Mutating a helical minibinder against a TfoX C-terminal domain protein

The target was a TfoX C-terminal domain-containing protein, and the sequence used may represent just one domain of it. The binding site ran from a loop and the first turn of the helix after it, across a hydrophobic patch, to a region of aromatic and charged side chains.

Target sequence: MNDELLNLKNLGKTSTQWLHAVGIHSATDLRRLGSVGAYRAVRARGFRASKVLLYAIEGALLDVHWNELSPDHKAALLGELETFPVRNKS

Starting binder, 93 residues: SAEEVVERIERRVERLIARAEREGRDALLSAAREARRLIRRLRRGISPRSVERALRELRRIARRPLPEEEAFALGDFIEEAAEELRRLARALR

Computed backbone of the complex, before any changes:
């Protein structure tokens, strides 16, 4: 079985299992939802993902290590997360 | 106080080291020990300059290639410590 998510930077067995559990199975799915959307889905399911997962997914979509995201970029992601808190009650 | 902030960070890295030892995670253990060394250096002289240096060193350590679970564990510690050190830097002005 070929797991497309394992081919992305920053992601491994645990993070990909969480993404699969919330219906995200491919790089196309992940790109469609974006890092904030995917992170929200994982958190809404009850998984105890930290902000590092949010950065890891963003980095995966950009093909960079998550710690190469600038502080301003990380702040923008967190701001986006706060802006749409009610959408992800499922 | 400045000392209490740095002591709290040191306790967190000690817990990370203990976890890495228990789980046989050699790469995480090496990175966490490096982080402990810089925190201990910071404890010996807390100033705006030494806090800035500690922040740079934490960022360097965070770039280490580690397996995902170890990278996330290290990353959780580093992001939390960096947030506390940035607050400390502001307070020291």

All structures and binding effects described here were computed, and none was measured.

In the starting model, the binder met the target mainly through helix 4. Binder E68 hydrogen-bonded to the backbone of target G12, T14 and S15, and binder F72 lay against target V52 and L53. Binder D76 hydrogen-bonded to target S50, while binder E79 rested on target Y55 and W66 and formed a salt bridge with target K74. From helix 3, binder R59 and A62 touched target N67. Each candidate carried one mutation of the binder and was compared with the template, meaning the best design at that point.

1. With D76->M, the predicted affinity of the binder for the target fell. The aspartate on helix 4 had hydrogen-bonded to target S50, and with methionine there the complex could not be modelled reliably. A longer, largely nonpolar side chain was presumably a poor partner for the serine hydroxyl. The starting design remained the template.

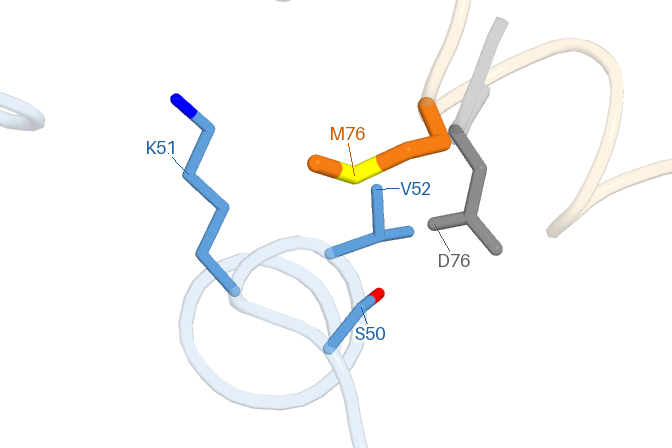
D76->M beside target S50, K51 and V52, with the old side chain in gray, the new one in orange and target residues in blue. Dashes in these pictures mark polar contacts in a single prediction; some don't hold up in repeat predictions, and the text doesn't count them.

2. The E83->F form of the binder was predicted to grip the target about as tightly as the template. Position 83 lay farther along helix 4, where neither glutamate nor phenylalanine made a lasting contact with the target. The ring apparently found no surface to bury itself against, and the mutation was not kept.

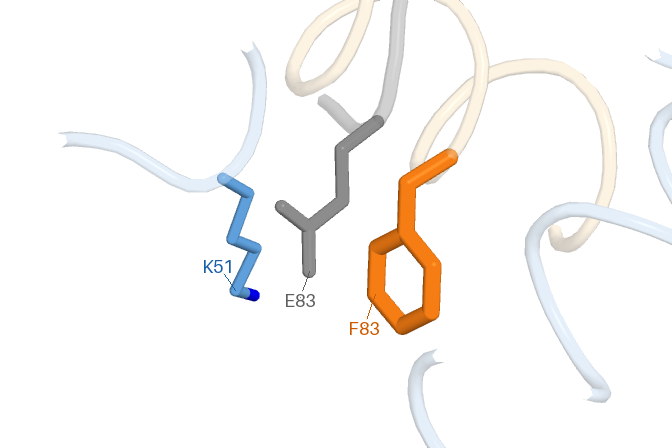
E83->F, shown with target K51.

3. The R59->Y variant bound the target about equally well, by prediction. The arginine on helix 3 had made a hydrogen bond involving backbone with target N67, whereas the tyrosine held no steady contact. Losing that bond at so little cost suggested that it was peripheral. The template kept R59.

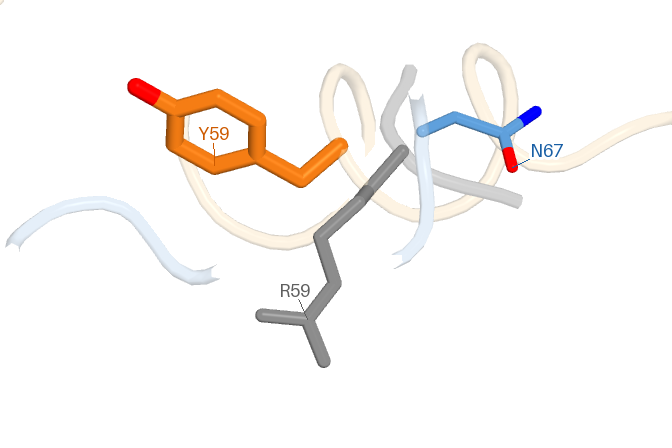
R59->Y, shown with target N67.

4. When E68->L was introduced into the binder, predicted binding weakened sharply. The glutamate on helix 4 had nestled against target G12, T14 and S15, hydrogen-bonding to their backbone and to the S15 side chain. These residues lay at the start of a target helix, where exposed amide groups typically welcome a carboxylate. Leucine cannot accept hydrogen bonds, which probably explained why this candidate had no dependable placement on the target.

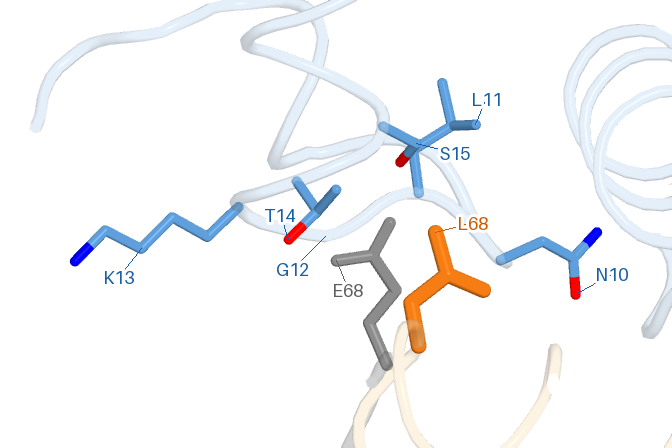
E68->L against the target segment from N10 to S15.

5. With E68->A, the computed affinity also fell steeply, and no convincing complex emerged. Alanine removed the carboxylate that had engaged target G12, T14 and S15 without adding any bulk. This argued that the missing polar group, more than the branched shape of leucine, had been the trouble at this position.

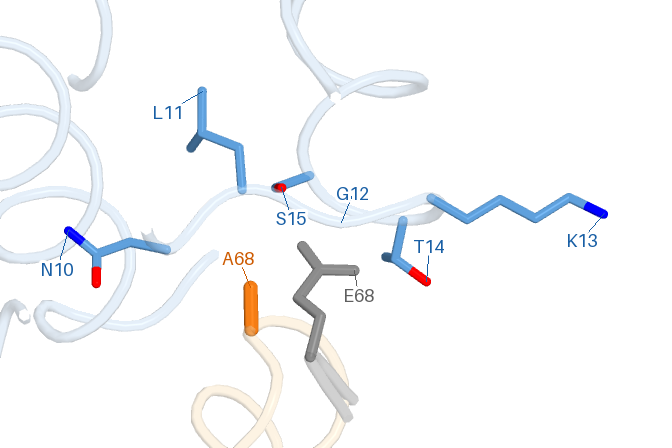
E68->A, with target N10, L11, G12, K13, T14 and S15.

6. The I9->F form held the target about as tightly as the template in the prediction. Position 9 sat on helix 1, and neither side chain made steady contact with the target. Elsewhere, binder A62 gained a backbone hydrogen bond to target N67, and binder E83 gained a salt bridge with target K51. These indirect changes brought no clear benefit, and I9 was retained.

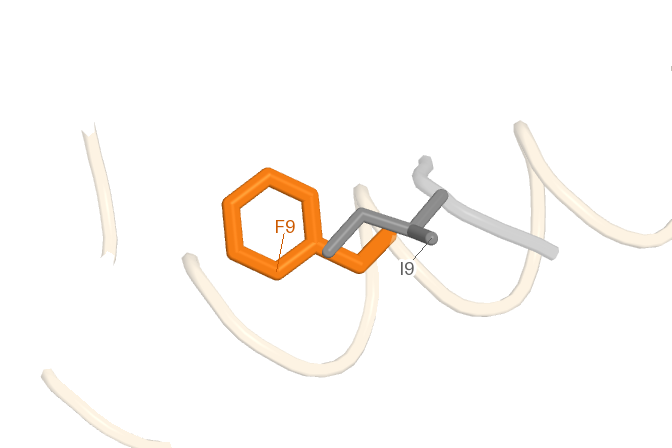
I9->F, with no target residue near enough to be drawn.

7. The F72->K variant was expected to bind the target far worse. The phenylalanine on helix 4 had covered target V52 and L53, and the lysine version could not be positioned with any confidence. The likely cost was twofold: hydrophobic packing was lost, and a charge that prefers water was set against aliphatic side chains.

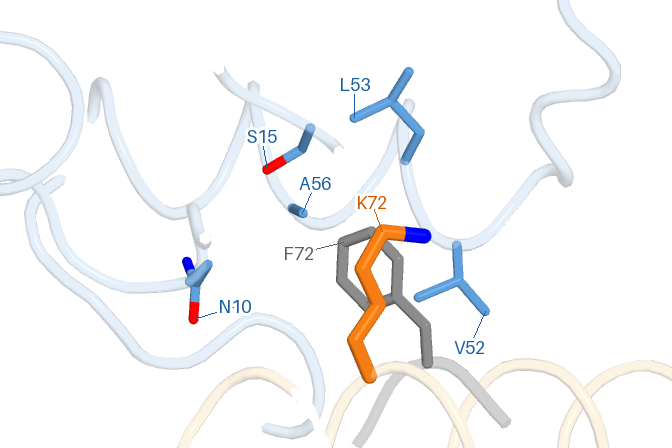
F72->K among target N10, S15, V52, L53 and A56.

8. When E79->K was introduced, modelled binding became much weaker. The glutamate on helix 4 had lain against target Y55 and W66 while pairing with target K74. Reversing its charge would have turned that attraction into repulsion between lysines, a plausible reason why the model settled on no trustworthy arrangement.

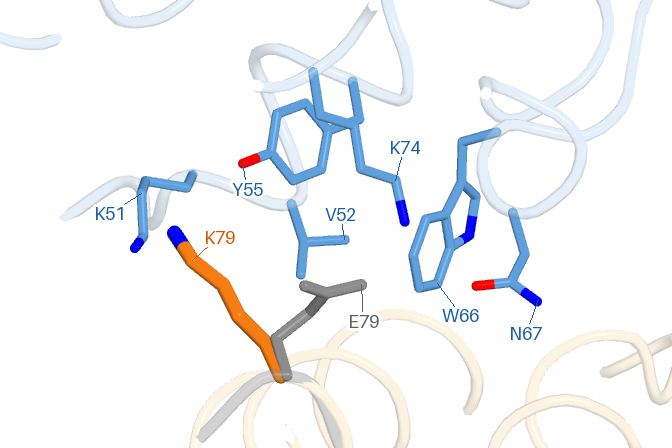
E79->K, with the variant laid onto the earlier design's pose, near target V52, Y55, W66 and K74.

9. With E68->K, the predicted affinity dropped a long way, and the binding mode became uncertain. The glutamate had accepted hydrogen bonds from target G12, T14 and S15, but lysine is a donor. Its positive charge was probably also unwelcome at the partially positive amino end of the target helix. The starting design was still the template.

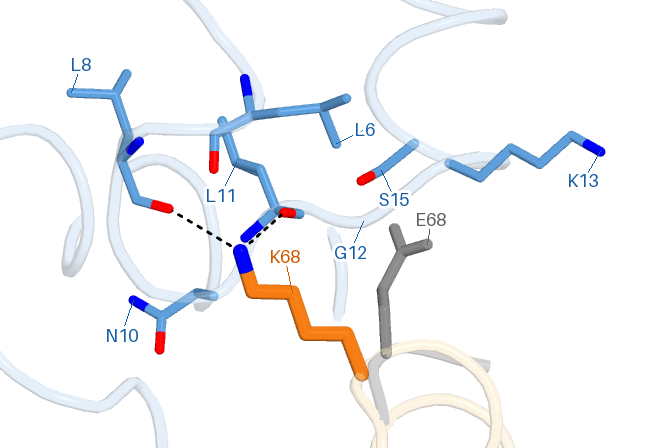
E68->K, shown with target N10, L11, G12, K13 and S15.

10. The E68->D form was predicted to grip the target more tightly, and it became the template. Aspartate preserved the hydrogen bonds to the backbone of target G12, T14 and S15 and to the S15 side chain, and it still fitted against G12 and T14. No contact was gained there, so the contacts alone did not explain the improvement. One possibility was that the shorter side chain presented the same carboxylate with less flexibility to lose on binding.

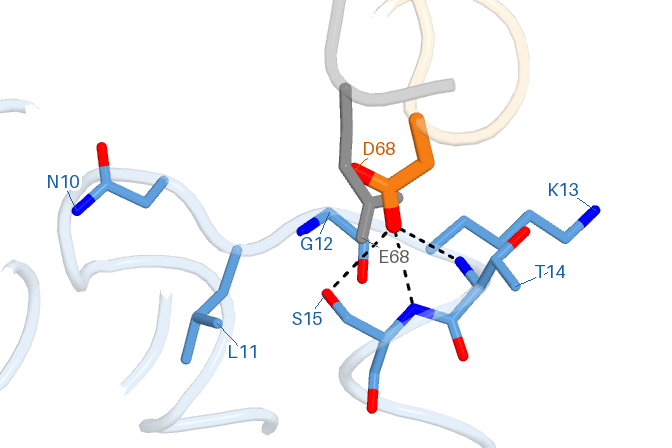
E68->D beside target residues N10 through S15.

11. The E79->W variant bound far worse than the new template, according to the prediction. The glutamate had leaned on target Y55, W66 and K74 and formed a salt bridge with that lysine, whereas tryptophan gave no reliable complex despite the aromatic neighbours. Its bulk may have contributed, but both replacements at position 79 removed the negative charge, which pointed to the salt bridge as important.

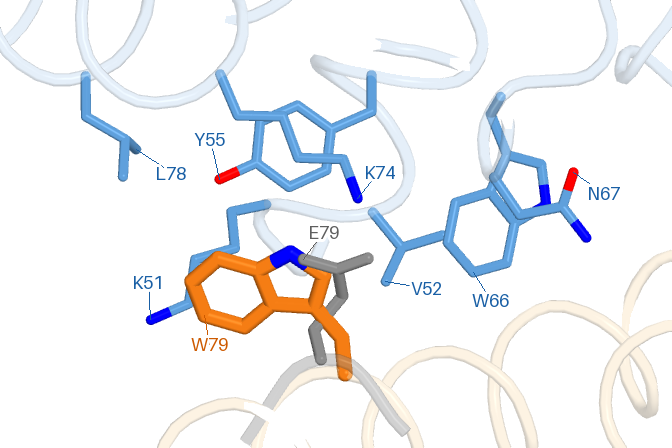
E79->W among target residues including V52, Y55, W66, K74 and L78.

12. When F72->R was introduced, computed binding weakened greatly. In this template the phenylalanine touched target S15 as well as V52 and L53, while the arginine candidate lacked a well-defined position on the target. Arginine has a flat end group, but it is charged and strongly hydrated, and it seemed no better suited than lysine to this nonpolar patch.

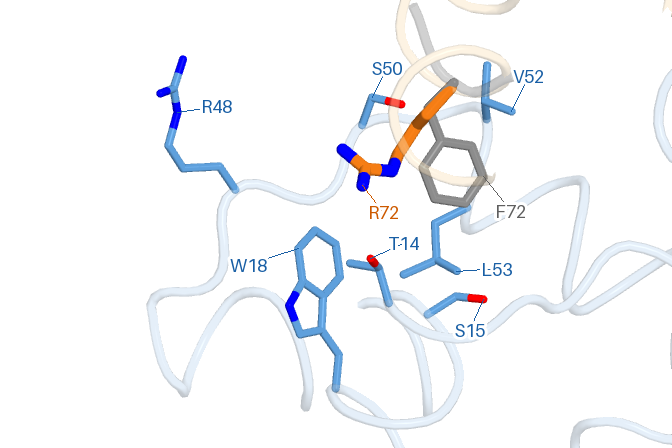
F72->R, with target T14, S15, W18, R48, S50, V52 and L53.

13. With F72->M, the modelled affinity fell. Methionine still reached target L53 but gave up the ring's contacts with target S15 and V52. The penalty was milder than for the charged replacements, suggesting that hydrophobic character preserved part of the interaction and that a broad, rigid ring covered the patch better.

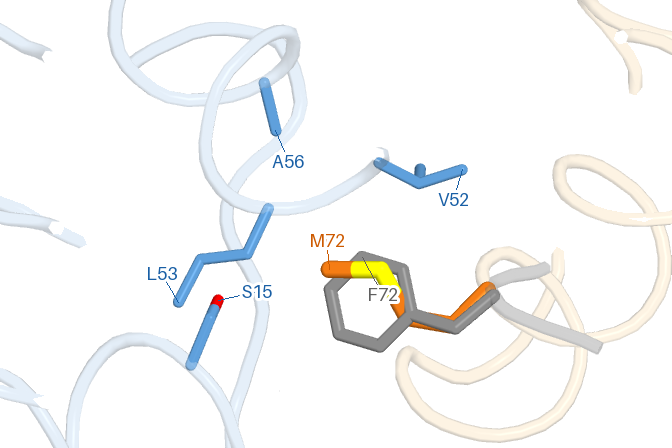
F72->M against target S15, V52, L53 and A56.

14. The D76->T form was computed to hold the target much less tightly. The aspartate had hydrogen-bonded to target S50, and threonine yielded no credible bound arrangement even though it carries a hydroxyl. Taken with the methionine result, this implied a preference for the carboxylate itself. Threonine's branching near the backbone may also have been unfavourable in helix 4.

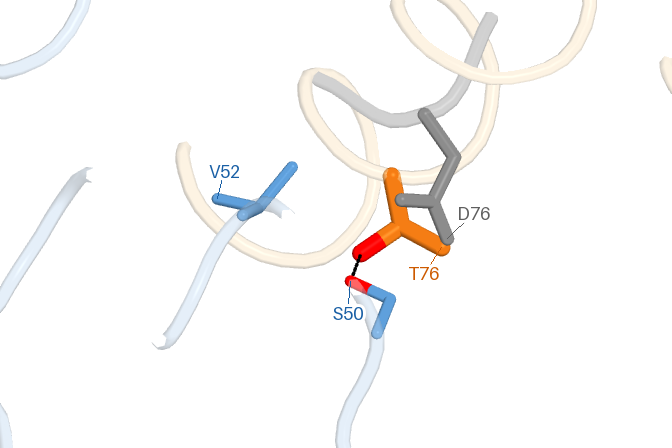
D76->T, shown with target S50 and V52.

15. The R86->Y variant was predicted to bind the target worse. The arginine, late in helix 4, had rested against target P71, and the tyrosine found no lasting contact. Binder R63 on helix 3 also lost its packing against target H65. The flexible arginine may have reached a surface that the ring could not, with its loss shifting the binder a little. The template kept R86.

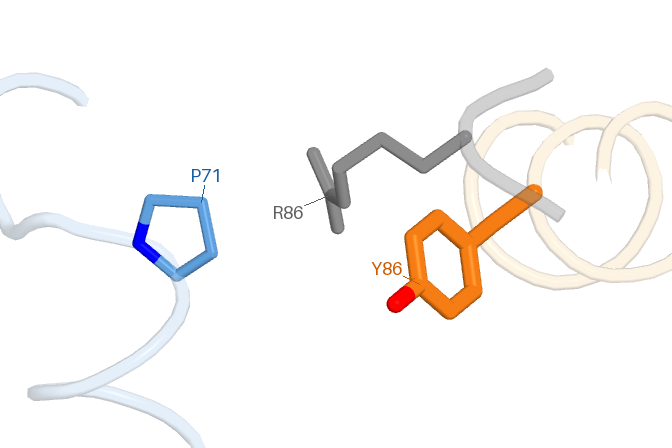
R86->Y, shown with target P71.

16. When F72->W was introduced, predicted binding improved. Tryptophan retained the phenylalanine's contacts with target S15, V52 and L53 and extended them to target T14, W18 and S50. The larger ring appeared to fill this part of the site more completely, consistent with the poorer showing of methionine and the charged side chains. W72 was carried forward alongside D68.

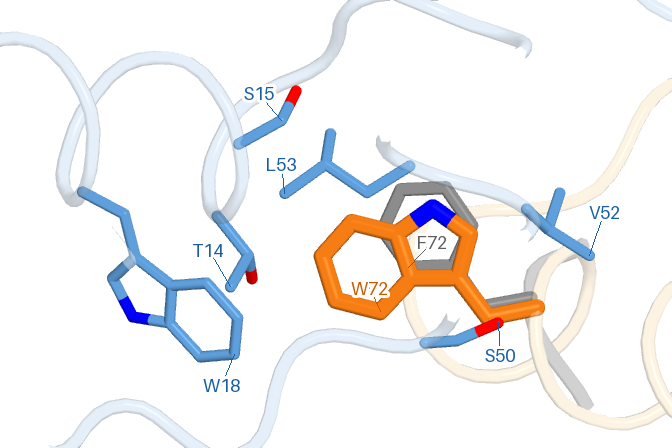
F72->W among target T14, S15, W18, S50, V52 and L53.

17. With A71->M, the computed affinity rose. The alanine, next to W72 on helix 4, had made no steady contact with the target, whereas methionine reached target W66. Its flexible, sulfur-containing side chain is well suited to lying against an aromatic ring, and the added packing probably accounted for the gain. The template now carried D68, M71 and W72.

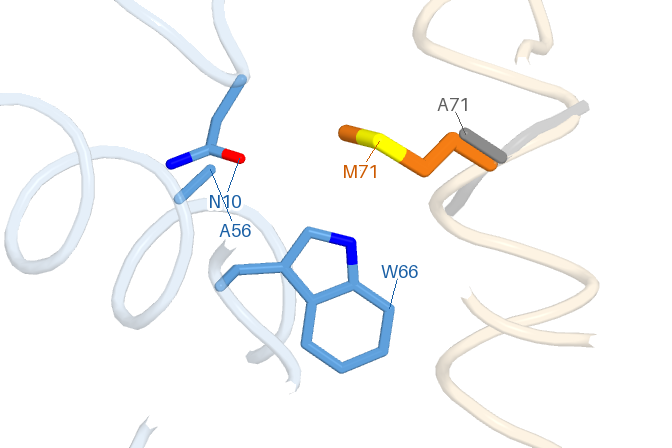
A71->M, with target N10, A56 and W66.

18. The D68->S form was predicted to grip the target far less tightly. The aspartate had been tucked against target G12, T14 and S15 and hydrogen-bonded to them, and with serine the binder could no longer be placed reliably. Being small and polar was evidently insufficient, since a neutral hydroxyl offers neither the charge nor the hydrogen-bond accepting capacity of a carboxylate. D68 stayed.

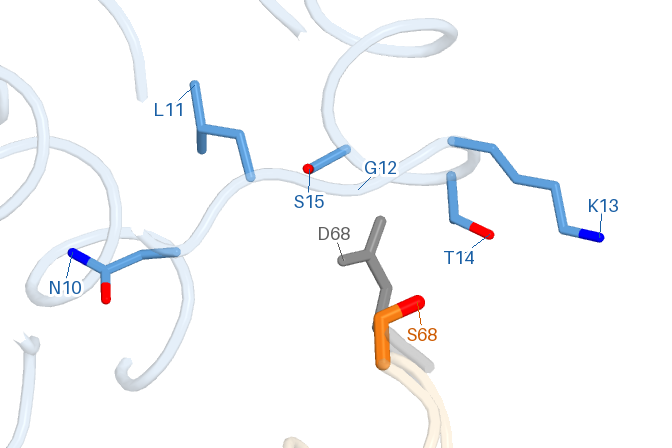
D68->S beside the target stretch from N10 to S15.

19. The R59->K variant was expected to bind about as well as the template. By this stage the arginine only grazed target N67 and target E68, and the lysine made a backbone hydrogen bond with target N67. As with tyrosine at this position, the presence or absence of that bond seemed to matter little, and the mutation was not adopted.

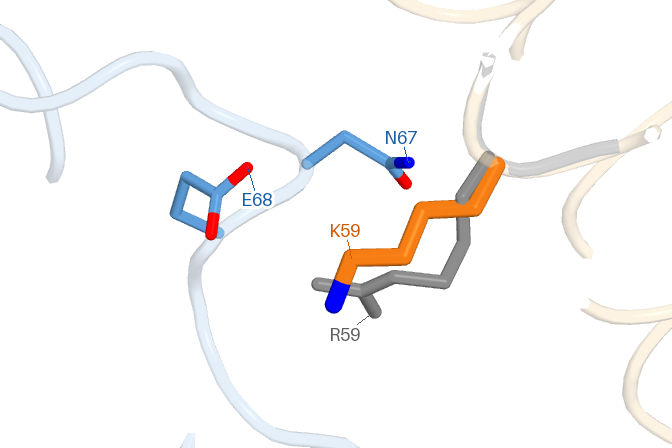
R59->K, shown with target N67 and target E68.

The best design overall was candidate 17, which combined E68->D, F72->W and A71->M. It was predicted to bind far better than the starting design, and its interface was modelled with confidence.

Final binder sequence: SAEEVVERIERRVERLIARAEREGRDALLSAAREARRLIRRLRRGISPRSVERALRELRRIARRPLPDEEMWALGDFIEEAAEELRRLARALR

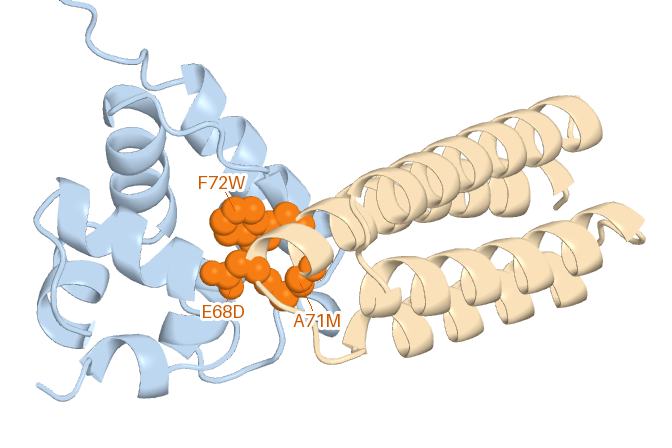
The whole final complex, with the target in pale blue, the binder in pale orange and the side chains that differ from the start as orange spheres.

The predictions favoured an interface carried by binder helix 4, with acidic side chains flanking a hydrophobic centre. At position 68 they favoured a carboxylate facing target G12, T14 and S15, with aspartate ahead of glutamate. At 72 they preferred a large aromatic, tryptophan above phenylalanine, spanning target W18, V52 and L53, and at 71 a methionine that reached target W66. They also favoured keeping binder D76 for target S50, binder E79 for target Y55, W66 and K74, and binder R86 for target P71.

Binder positions 9, 59 and 83 tolerated the mutations tried but gained nothing clear from them. The changes to avoid, by these predictions, were removing or reversing the negative charge at 68, 76 or 79, putting a positive or slimmer side chain at 72, and exchanging the arginine at 86 for tyrosine. Added hydrophobic bulk was favoured only where it met target surface and left the acidic anchors in place.